# Walking the interface between a minibinder and a bacterial cyclase

The starting design is a 71-residue minibinder that rests its first and third helices and an N-terminal loop against an adenylate/guanylate cyclase domain-containing protein from Pseudomonadota.

Target sequence: MRGFSNLSRSMTPTAMIELLAAYHALVVPIIRAHGGSVDKFLGDGILTSFGAVEPSTTYARDALESAVVIAQATQEWRAHRLDLGMTAPDIGMGLASGRILFGAIGIEDRLEYTVLGDAVNLAAKLEKQTKAEQVRGLTTAETYVLAYEQGFKHPLDVRPARRIAGIDGEFDLMVIA

Starting design: QNFPYPLTRREKRSIAEGAITGFGIEDERIRRRIKRETDRRIDEHIRRHGSLEYPEFYRALADAMEEVLNQ

Computed backbone of the complex, before any changes:
């Protein structure tokens, strides 16, 4: 969800948490059903991974299929909330592929699971880029090709030669939704 | 999403941290108080009912935030 901090200033903690609960109940089951792992809840976002915690030969297909399903489910959920005159958050998604580090890291008396890598950073920047591209979800052509090779059949529109804020160079981006 | 799902301990911790940050709470003392109060409410609920279901976690978090922020 984008604009979560601004939205929270107009809501009670109870109303905000109920919104988060509804959002998580919608999205997390879809992620899990496609073999994904929820690595971190970021307040206004969810960080997930495919093929890391549980190895997979179809991880890019699974990730991209889950993203398409999530895009549809959240659009319907948002439309339903607007029809009822309720708060309807704006939702964006970014998907990237690559090598990541995952595991428990801790100091003091706590261990905390974490996920690190260039793909994680790129996914976050792609999610932010969705506003500039006026779409709900973005991935790279590289990830799309990998997903296609793994069995992903859903055609995606391309946005060629885009610059992503904070990253050098140009990318062909694929529109998830 | 035909069904609710159980939350792991790690997921509950992550949700609480994210909600506190997303609500704009930066004071570390206030952040710790919300987390402690959430844990207290969770423990009490489990003691009374034997388990904690999906909605009750979010209720405990929401109530903890309301209590700490309203003073």
């Amino acid at each position: 969800m984008r604009g979560f901090s601004n939205l929270s200033r107009s809501m009670t903690p109870t109303a905000m948490i109920e919104l988060l609960a509804a959002y998580h109940a919608l999205v997390v089951p879809i992620i899990r059903a496609h073999g994904g792992s929820v690595d971190k809840f970021l307040g206004d976002g969810i960080l997930t991974s495919f093929g890391a915690v549980e190895p997979s030969t179809t991880y890019a297909r699974d990730a991209l299929e889950s993203a398409v399903v999530i895009a549809q489910a959240t659009q319907e959920w948002r439309a339903h909330r607007l029809d009822l005159g309720m708060t309807a958050p704006d939702i964006g998604m970014g998907l990237a592929s690559g090598r990541i580090l995952f595991g428990a890291i801790g100091i003091e008396d706590r261990l905390e699971y974490t996920v690190l890598g260039d793909a994680v950073n790129l996914a976050a920047k792609l999610e932010k880029q969705t506003k500039a591209e006026q779409v709900r979800g973005l991935t790279t052509a590289e990830t799309y090709v990998l997903a296609y090779e793994q069995g992903f059949k859903h055609p995606l529109d391309v946005r060629p030669a885009r610059r992503i804020a904070g990253i050098d160079g140009e990318f062909d981006l694929m529109v998830i939704a | 999403q035909n069904f609710p799902y159980p939350l792991t301990r790690r997921e509950k911790r992550s949700i609480a941290e994210g909600a506190i940050t997303g609500f704009g709470i930066e004071d570390e003392r206030i952040r710790r108080r919300i987390k402690r109060e959430t844990d207290r409410r969770i423990d009490e609920h489990i003691r009374r009912h034997g388990s904690l279901e999906y909605p009750e976690f979010y209720r405990a978090l929401a109530d903890a935030m309301e209590e700490v922020l309203n003073q």

The binder's loop lies over target Val28, Pro29 and Arg32. Helix 1 runs from target Arg32 and Phe41 to Ser8 and Met16, while helix 3 follows the target helix from Pro13 to Ala25.

All structures here, and every gain, loss or tie, are computational estimates rather than measurements. Each design is built on the best so far, the incumbent, and its substitutions carry forward only if it takes that place.

## Helix 1 and the ends of helix 3

The first design is I15L/G22L/F23N. Binder Ile15 rests against target His24 and Phe41, the Gly22 backbone hydrogen-bonds to target Ser8, and Phe23 covers target Ser8, Thr12, Pro13 and Met16. The design underperforms badly in silico, and no reliable binding arrangement emerges. Disturbed hydrophobic packing is a plausible cause, though no single substitution can be blamed.

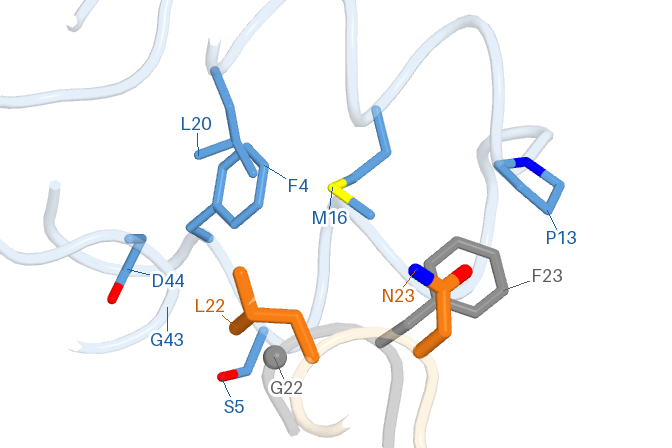
G22L and F23N near target Phe4, Pro13 and Met16, with old side chains gray, new ones orange and target residues blue. Throughout, dashed lines are the polar contacts of just the one model drawn; some don't hold up in repeat predictions, and the text doesn't count them.

Y54N replaces a helix 3 tyrosine that touches target Ala25 and hydrogen-bonds to the target backbone at Ala21 and Ala25. It outperforms the start in silico and becomes the incumbent. Asn54 makes no lasting target contact, and binder Tyr5 leaves target Val28, so the contacts do not explain the gain.

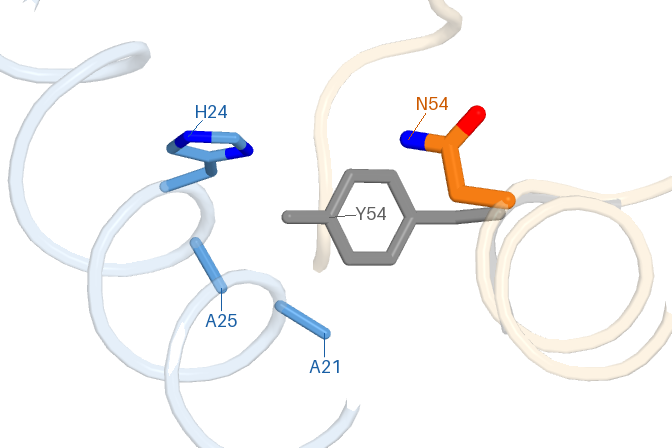
Y54N beside target Ala21, His24 and Ala25.

E11K reverses the charge of a helix 1 glutamate that forms a salt bridge with target Arg32 and leans on target Phe41. In silico, it underperforms. Lys11 still meets Phe41 and hydrogen-bonds to the target's Val38 backbone, but the salt bridge is gone. A positive charge probably makes a poor neighbor for the arginine.

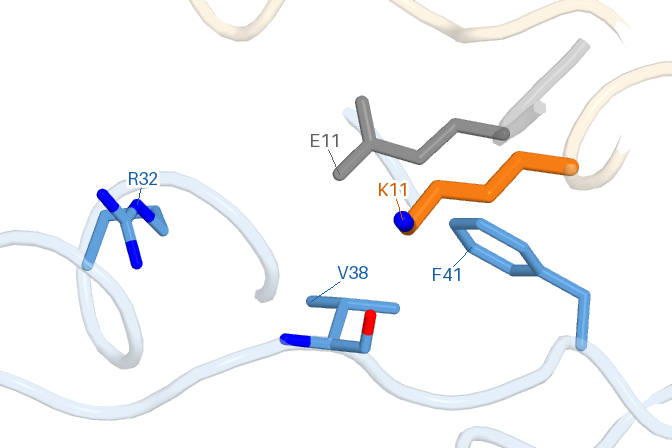
E11K with target Arg32, Val38 and Phe41.

Y5M/E11N/A19Y changes that glutamate again, along with binder Tyr5, which lies on target Pro29 and Arg32, and binder Ala19, which grazes target Met16, Ile17, Leu20 and Gly43. This design underperforms by a wide margin and cannot be placed confidently on the target. Asparagine cannot form the salt bridge, and tyrosine may be too large for position 19.

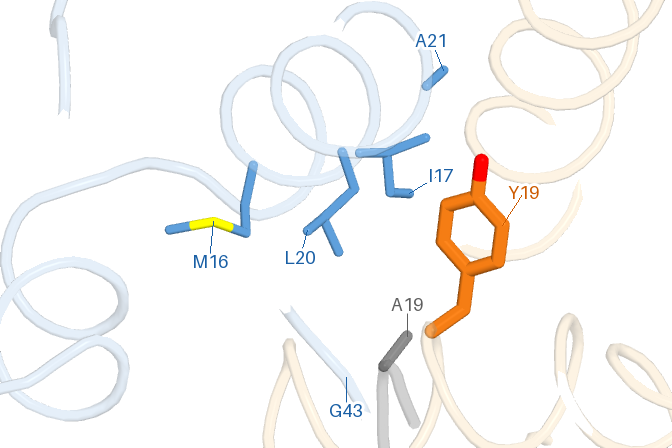
A19Y among target Met16, Ile17, Leu20 and Gly43.

E11D/E66K shortens binder Glu11 and reverses the charge of helix 3's Glu66, which touches target Pro13 and hydrogen-bonds to the backbone and side chain of target Thr14. The pair underperforms heavily in silico. Asp11 keeps the salt bridge, but Lys66 loses the hydrogen bonds and binder Met65 leaves target Pro13. Those losses may contribute, as may aspartate's shorter reach.

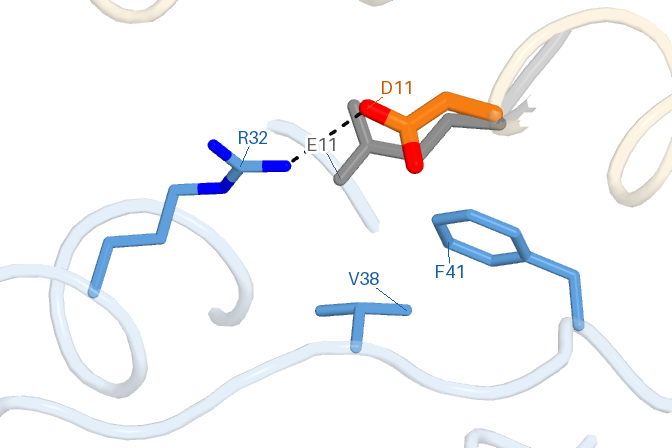
E11D with target Arg32, Val38 and Phe41.

## Around target Met16 and the neighboring loops

In T21N/G22L/I42T, binder Thr21 and Ile42 have no regular target partner, while Gly22 offers only its backbone hydrogen bond to target Ser8. The design outperforms the incumbent in silico, and all three substitutions carry forward. Leu22 nestles against target Phe4, Met16, Leu20, Gly43 and Asp44, whereas Asn21 and Thr42 stay off the interface. Filling this largely hydrophobic patch is the likeliest benefit, though this design does not isolate it.

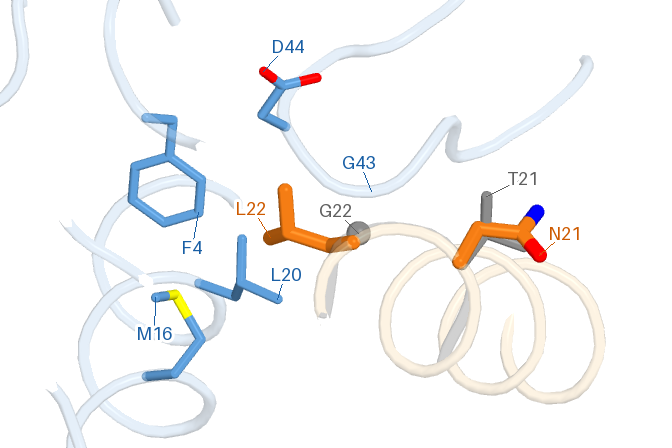
G22L and T21N near target Phe4, Met16, Leu20, Gly43 and Asp44.

L7I/S14K/E66N alters binder Leu7, which skims target Arg32 and Phe41; Ser14, which touches target Phe41 and hydrogen-bonds to its backbone; and Glu66, the partner of target Thr14. The computed result is a large drop. Lys14 loses its hydrogen bond, Asn66 bonds to Thr14's side chain but not its backbone, and binder Arg10 releases the backbone of target Asp39. Together, these bonds to the target backbone may matter considerably.

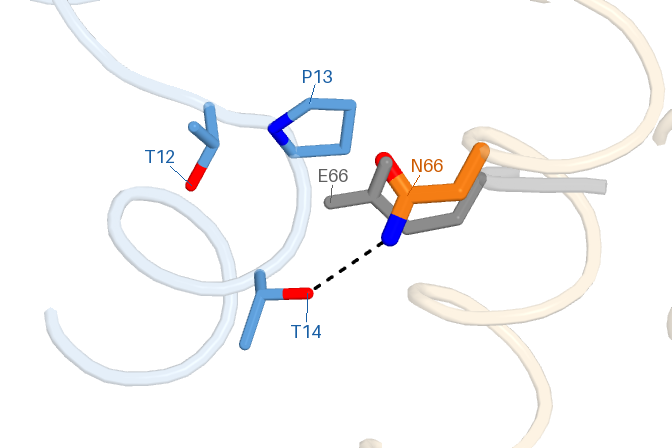
E66N beside target Thr12, Pro13 and Thr14.

F23Y/R33A adds a hydroxyl to binder Phe23, now resting on target Thr12, Pro13 and Met16, and trims a helix 2 arginine outside the interface. It ties in silico, so the incumbent stays. Tyr23 gains a hydrogen bond to the target's Met11 backbone but loses contact with Thr12, perhaps an even trade.

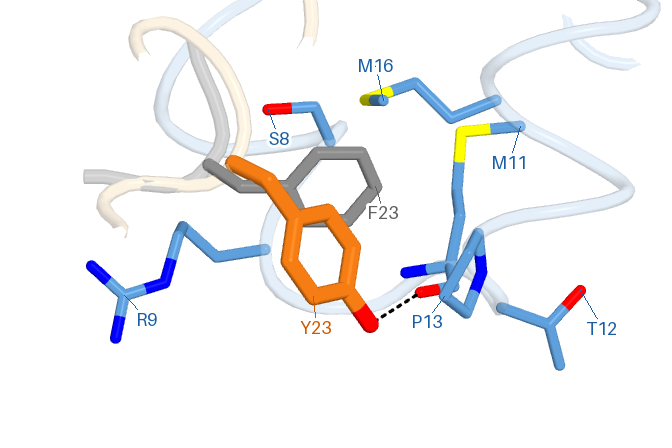
F23Y with target Met11, Thr12, Pro13 and Met16.

A19F/Y58V enlarges binder Ala19, just within reach of target Ile17, Leu20 and Gly43, and shrinks binder Tyr58, which lies across target Ile17, Ala21 and His24 and hydrogen-bonds to the histidine. It severely underperforms in silico, yielding no dependable pose. Both designs with an aromatic residue at 19 fare this way, suggesting crowding, but losing the Tyr58 ring could also be responsible.

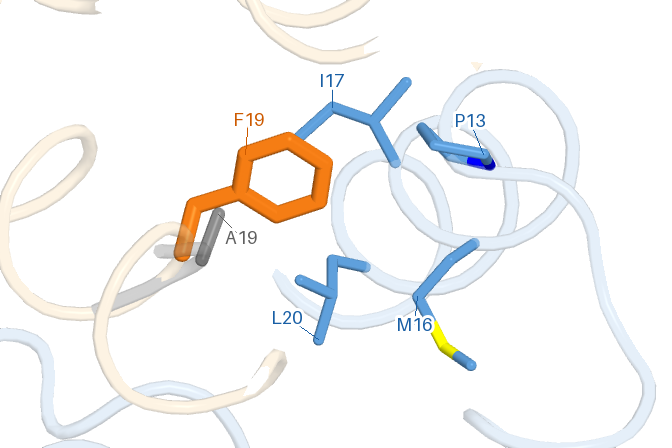
A19F near target Pro13, Met16, Ile17 and Leu20.

## The binder's loops and the helices they join

L52I changes a binder loop residue that makes no sustained contact with the target. Computed performance is about the same, and the substitution is not kept. Ile52 also stays clear of the target, which probably explains the tie.

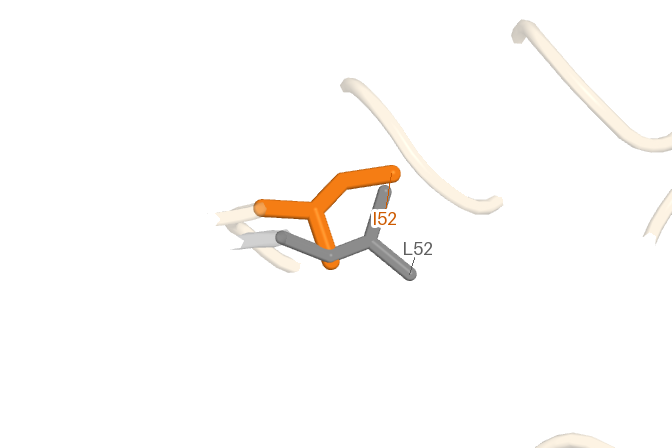
L52I, with no target residue near enough to draw.

P6S/L22A/E66K replaces binder Pro6, whose backbone hydrogen-bonds to target Arg32, along with Leu22 in the hydrophobic patch and Glu66 at target Pro13 and Thr14. The design holds level in silico and is set aside. Ser6 preserves the backbone bond, Ala22 touches target Phe4 and Gly43 and bonds through its backbone to Ser8, and Lys66 meets only target Pro13. The contacts do not explain why so much loss is tolerated, but E66K is evidently not always costly.

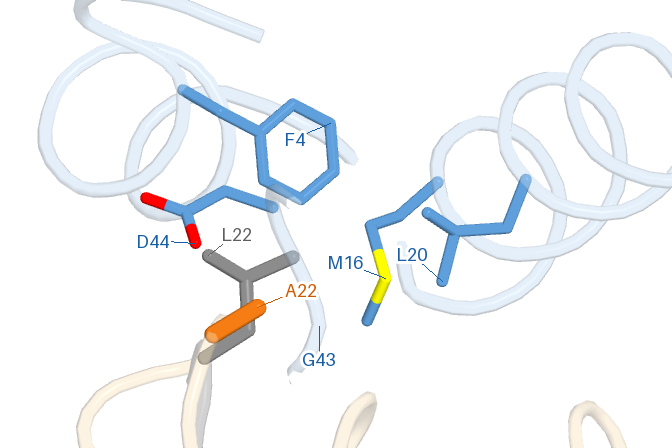
L22A with target Phe4, Met16, Leu20 and Gly43.

Y5S removes a ring in the binder's loop that now leans on target Arg32. In silico it matches the incumbent without replacing it. Ser5 still touches the arginine and hydrogen-bonds to it through the binder backbone, so the ring appears dispensable.

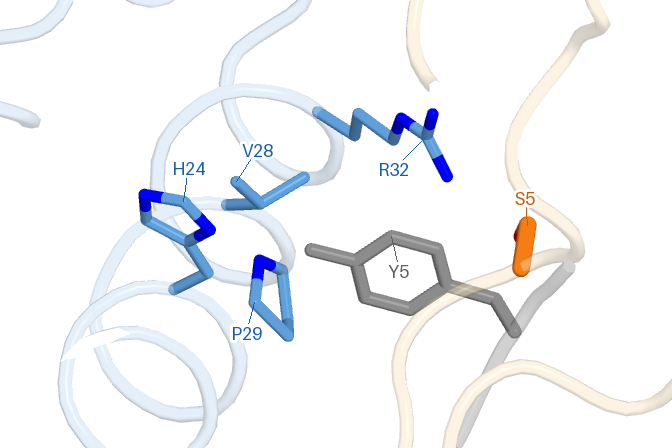
Y5S near target Val28, Pro29 and Arg32.

F23Y/S51V revisits the phenylalanine lying on target Thr12, Pro13 and Met16, and changes a binder loop serine outside the interface. This combination outperforms in silico and becomes the incumbent. Tyr23 hydrogen-bonds to the target's Met11 backbone, this time retaining all its packing partners, while Val51 finds no steady partner. The added bond may help, but since F23Y/R33A only tied, tyrosine cannot take sole credit.

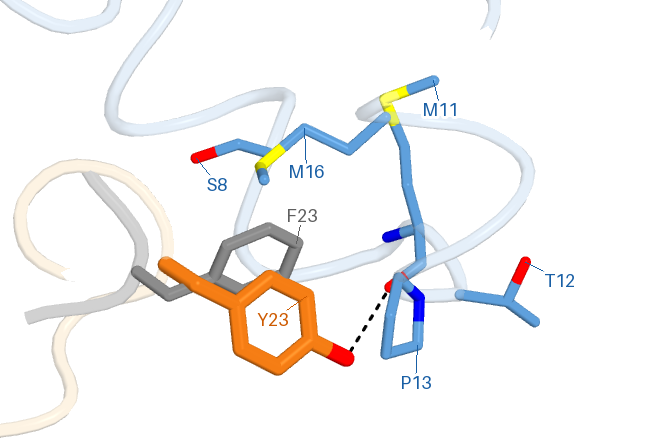
F23Y beside target Ser8, Met11, Thr12, Pro13 and Met16.

L22G removes the binder side chain covering target Phe4, Met16, Leu20, Gly43 and Asp44. The reversion underperforms in silico. Gly22 retains only the backbone bond to target Ser8, and new packing by binder Ala19 and Tyr23 apparently does not compensate. This single substitution shows that leucine itself contributes, probably by burying hydrophobic surface.

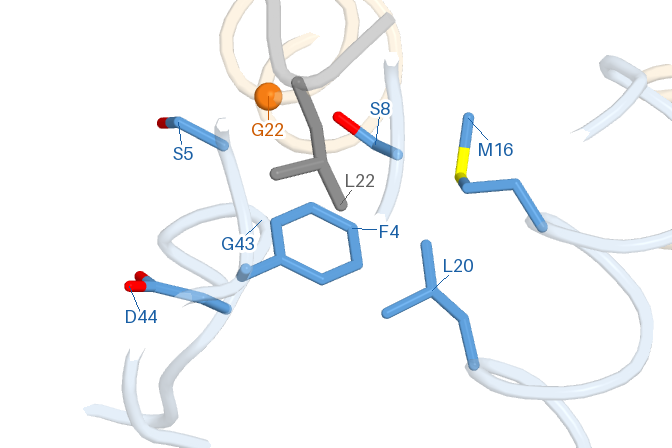
L22G with target Phe4, Ser8, Met16 and Leu20.

Y5K/S14D/E66R changes the binder residues that hydrogen-bond to target Arg32, Phe41 and Thr14, respectively. It underperforms sharply in silico. Lys5 keeps its contacts, Asp14 trades the Phe41 backbone bond for a salt bridge with target Lys40, and Arg66 holds only the Thr14 side chain. Binder Pro6, Leu22 and Tyr23 also lose contacts, suggesting a wider loosening that the new salt bridge cannot offset.

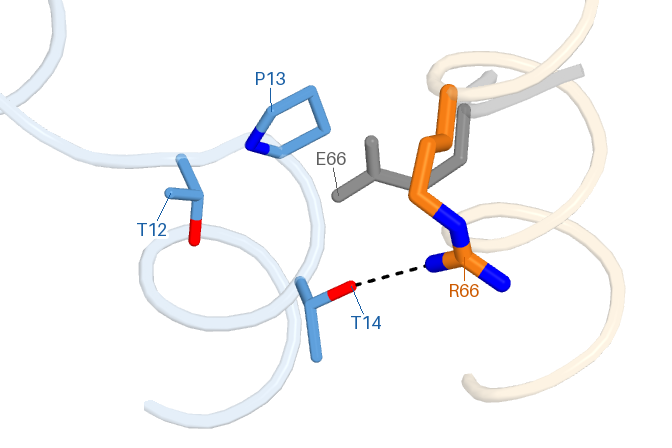
E66R beside target Thr12, Pro13 and Thr14.

## The whole interface

The best design carries T21N/G22L/F23Y/I42T/S51V/Y54N and far outperforms the start in silico, with a confidently predicted interface.

Final design: QNFPYPLTRREKRSIAEGAINLYGIEDERIRRRIKRETDRRTDEHIRRHGVLENPEFYRALADAMEEVLNQ

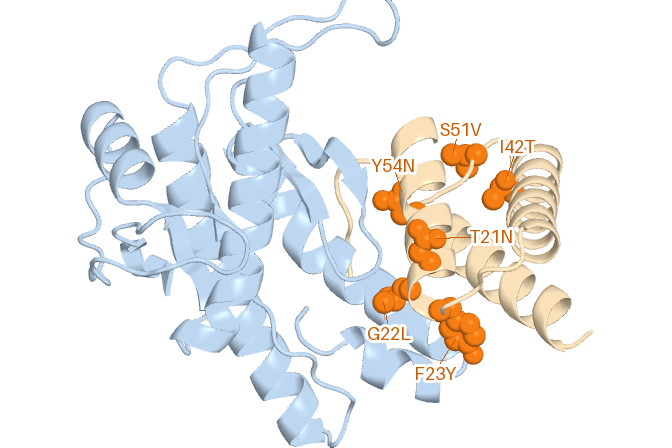
The final complex, with the target pale blue, the binder pale orange and side chains that differ from the start as orange spheres.

The predictions favor a hydrophobic center bordered by polar contacts. On helix 1, they favor leucine over glycine at 22, against target Phe4, Met16 and Leu20, and an aromatic ring at 23 over target Pro13. Binder Glu11 supplies a negative partner for target Arg32, Ser14 a small hydrogen-bonding partner for the target's Phe41 backbone, and Ile15 hydrophobic packing beside it.

On helix 3, Tyr58, Leu61, Ala62 and Met65 cover target Ile17, though their individual contributions are untested. Glu66 makes the fullest modelled contact with target Thr14, yet lysine is tolerated in one combination. Binder positions 5 and 52 accept the single substitutions tried, and 54 does better as asparagine than as tyrosine.

The predictions argue against lysine at binder position 11 and glycine at 22. More tentatively, because the evidence comes from combined substitutions, they also disfavor charged residues at 14 and bulky rings at 19.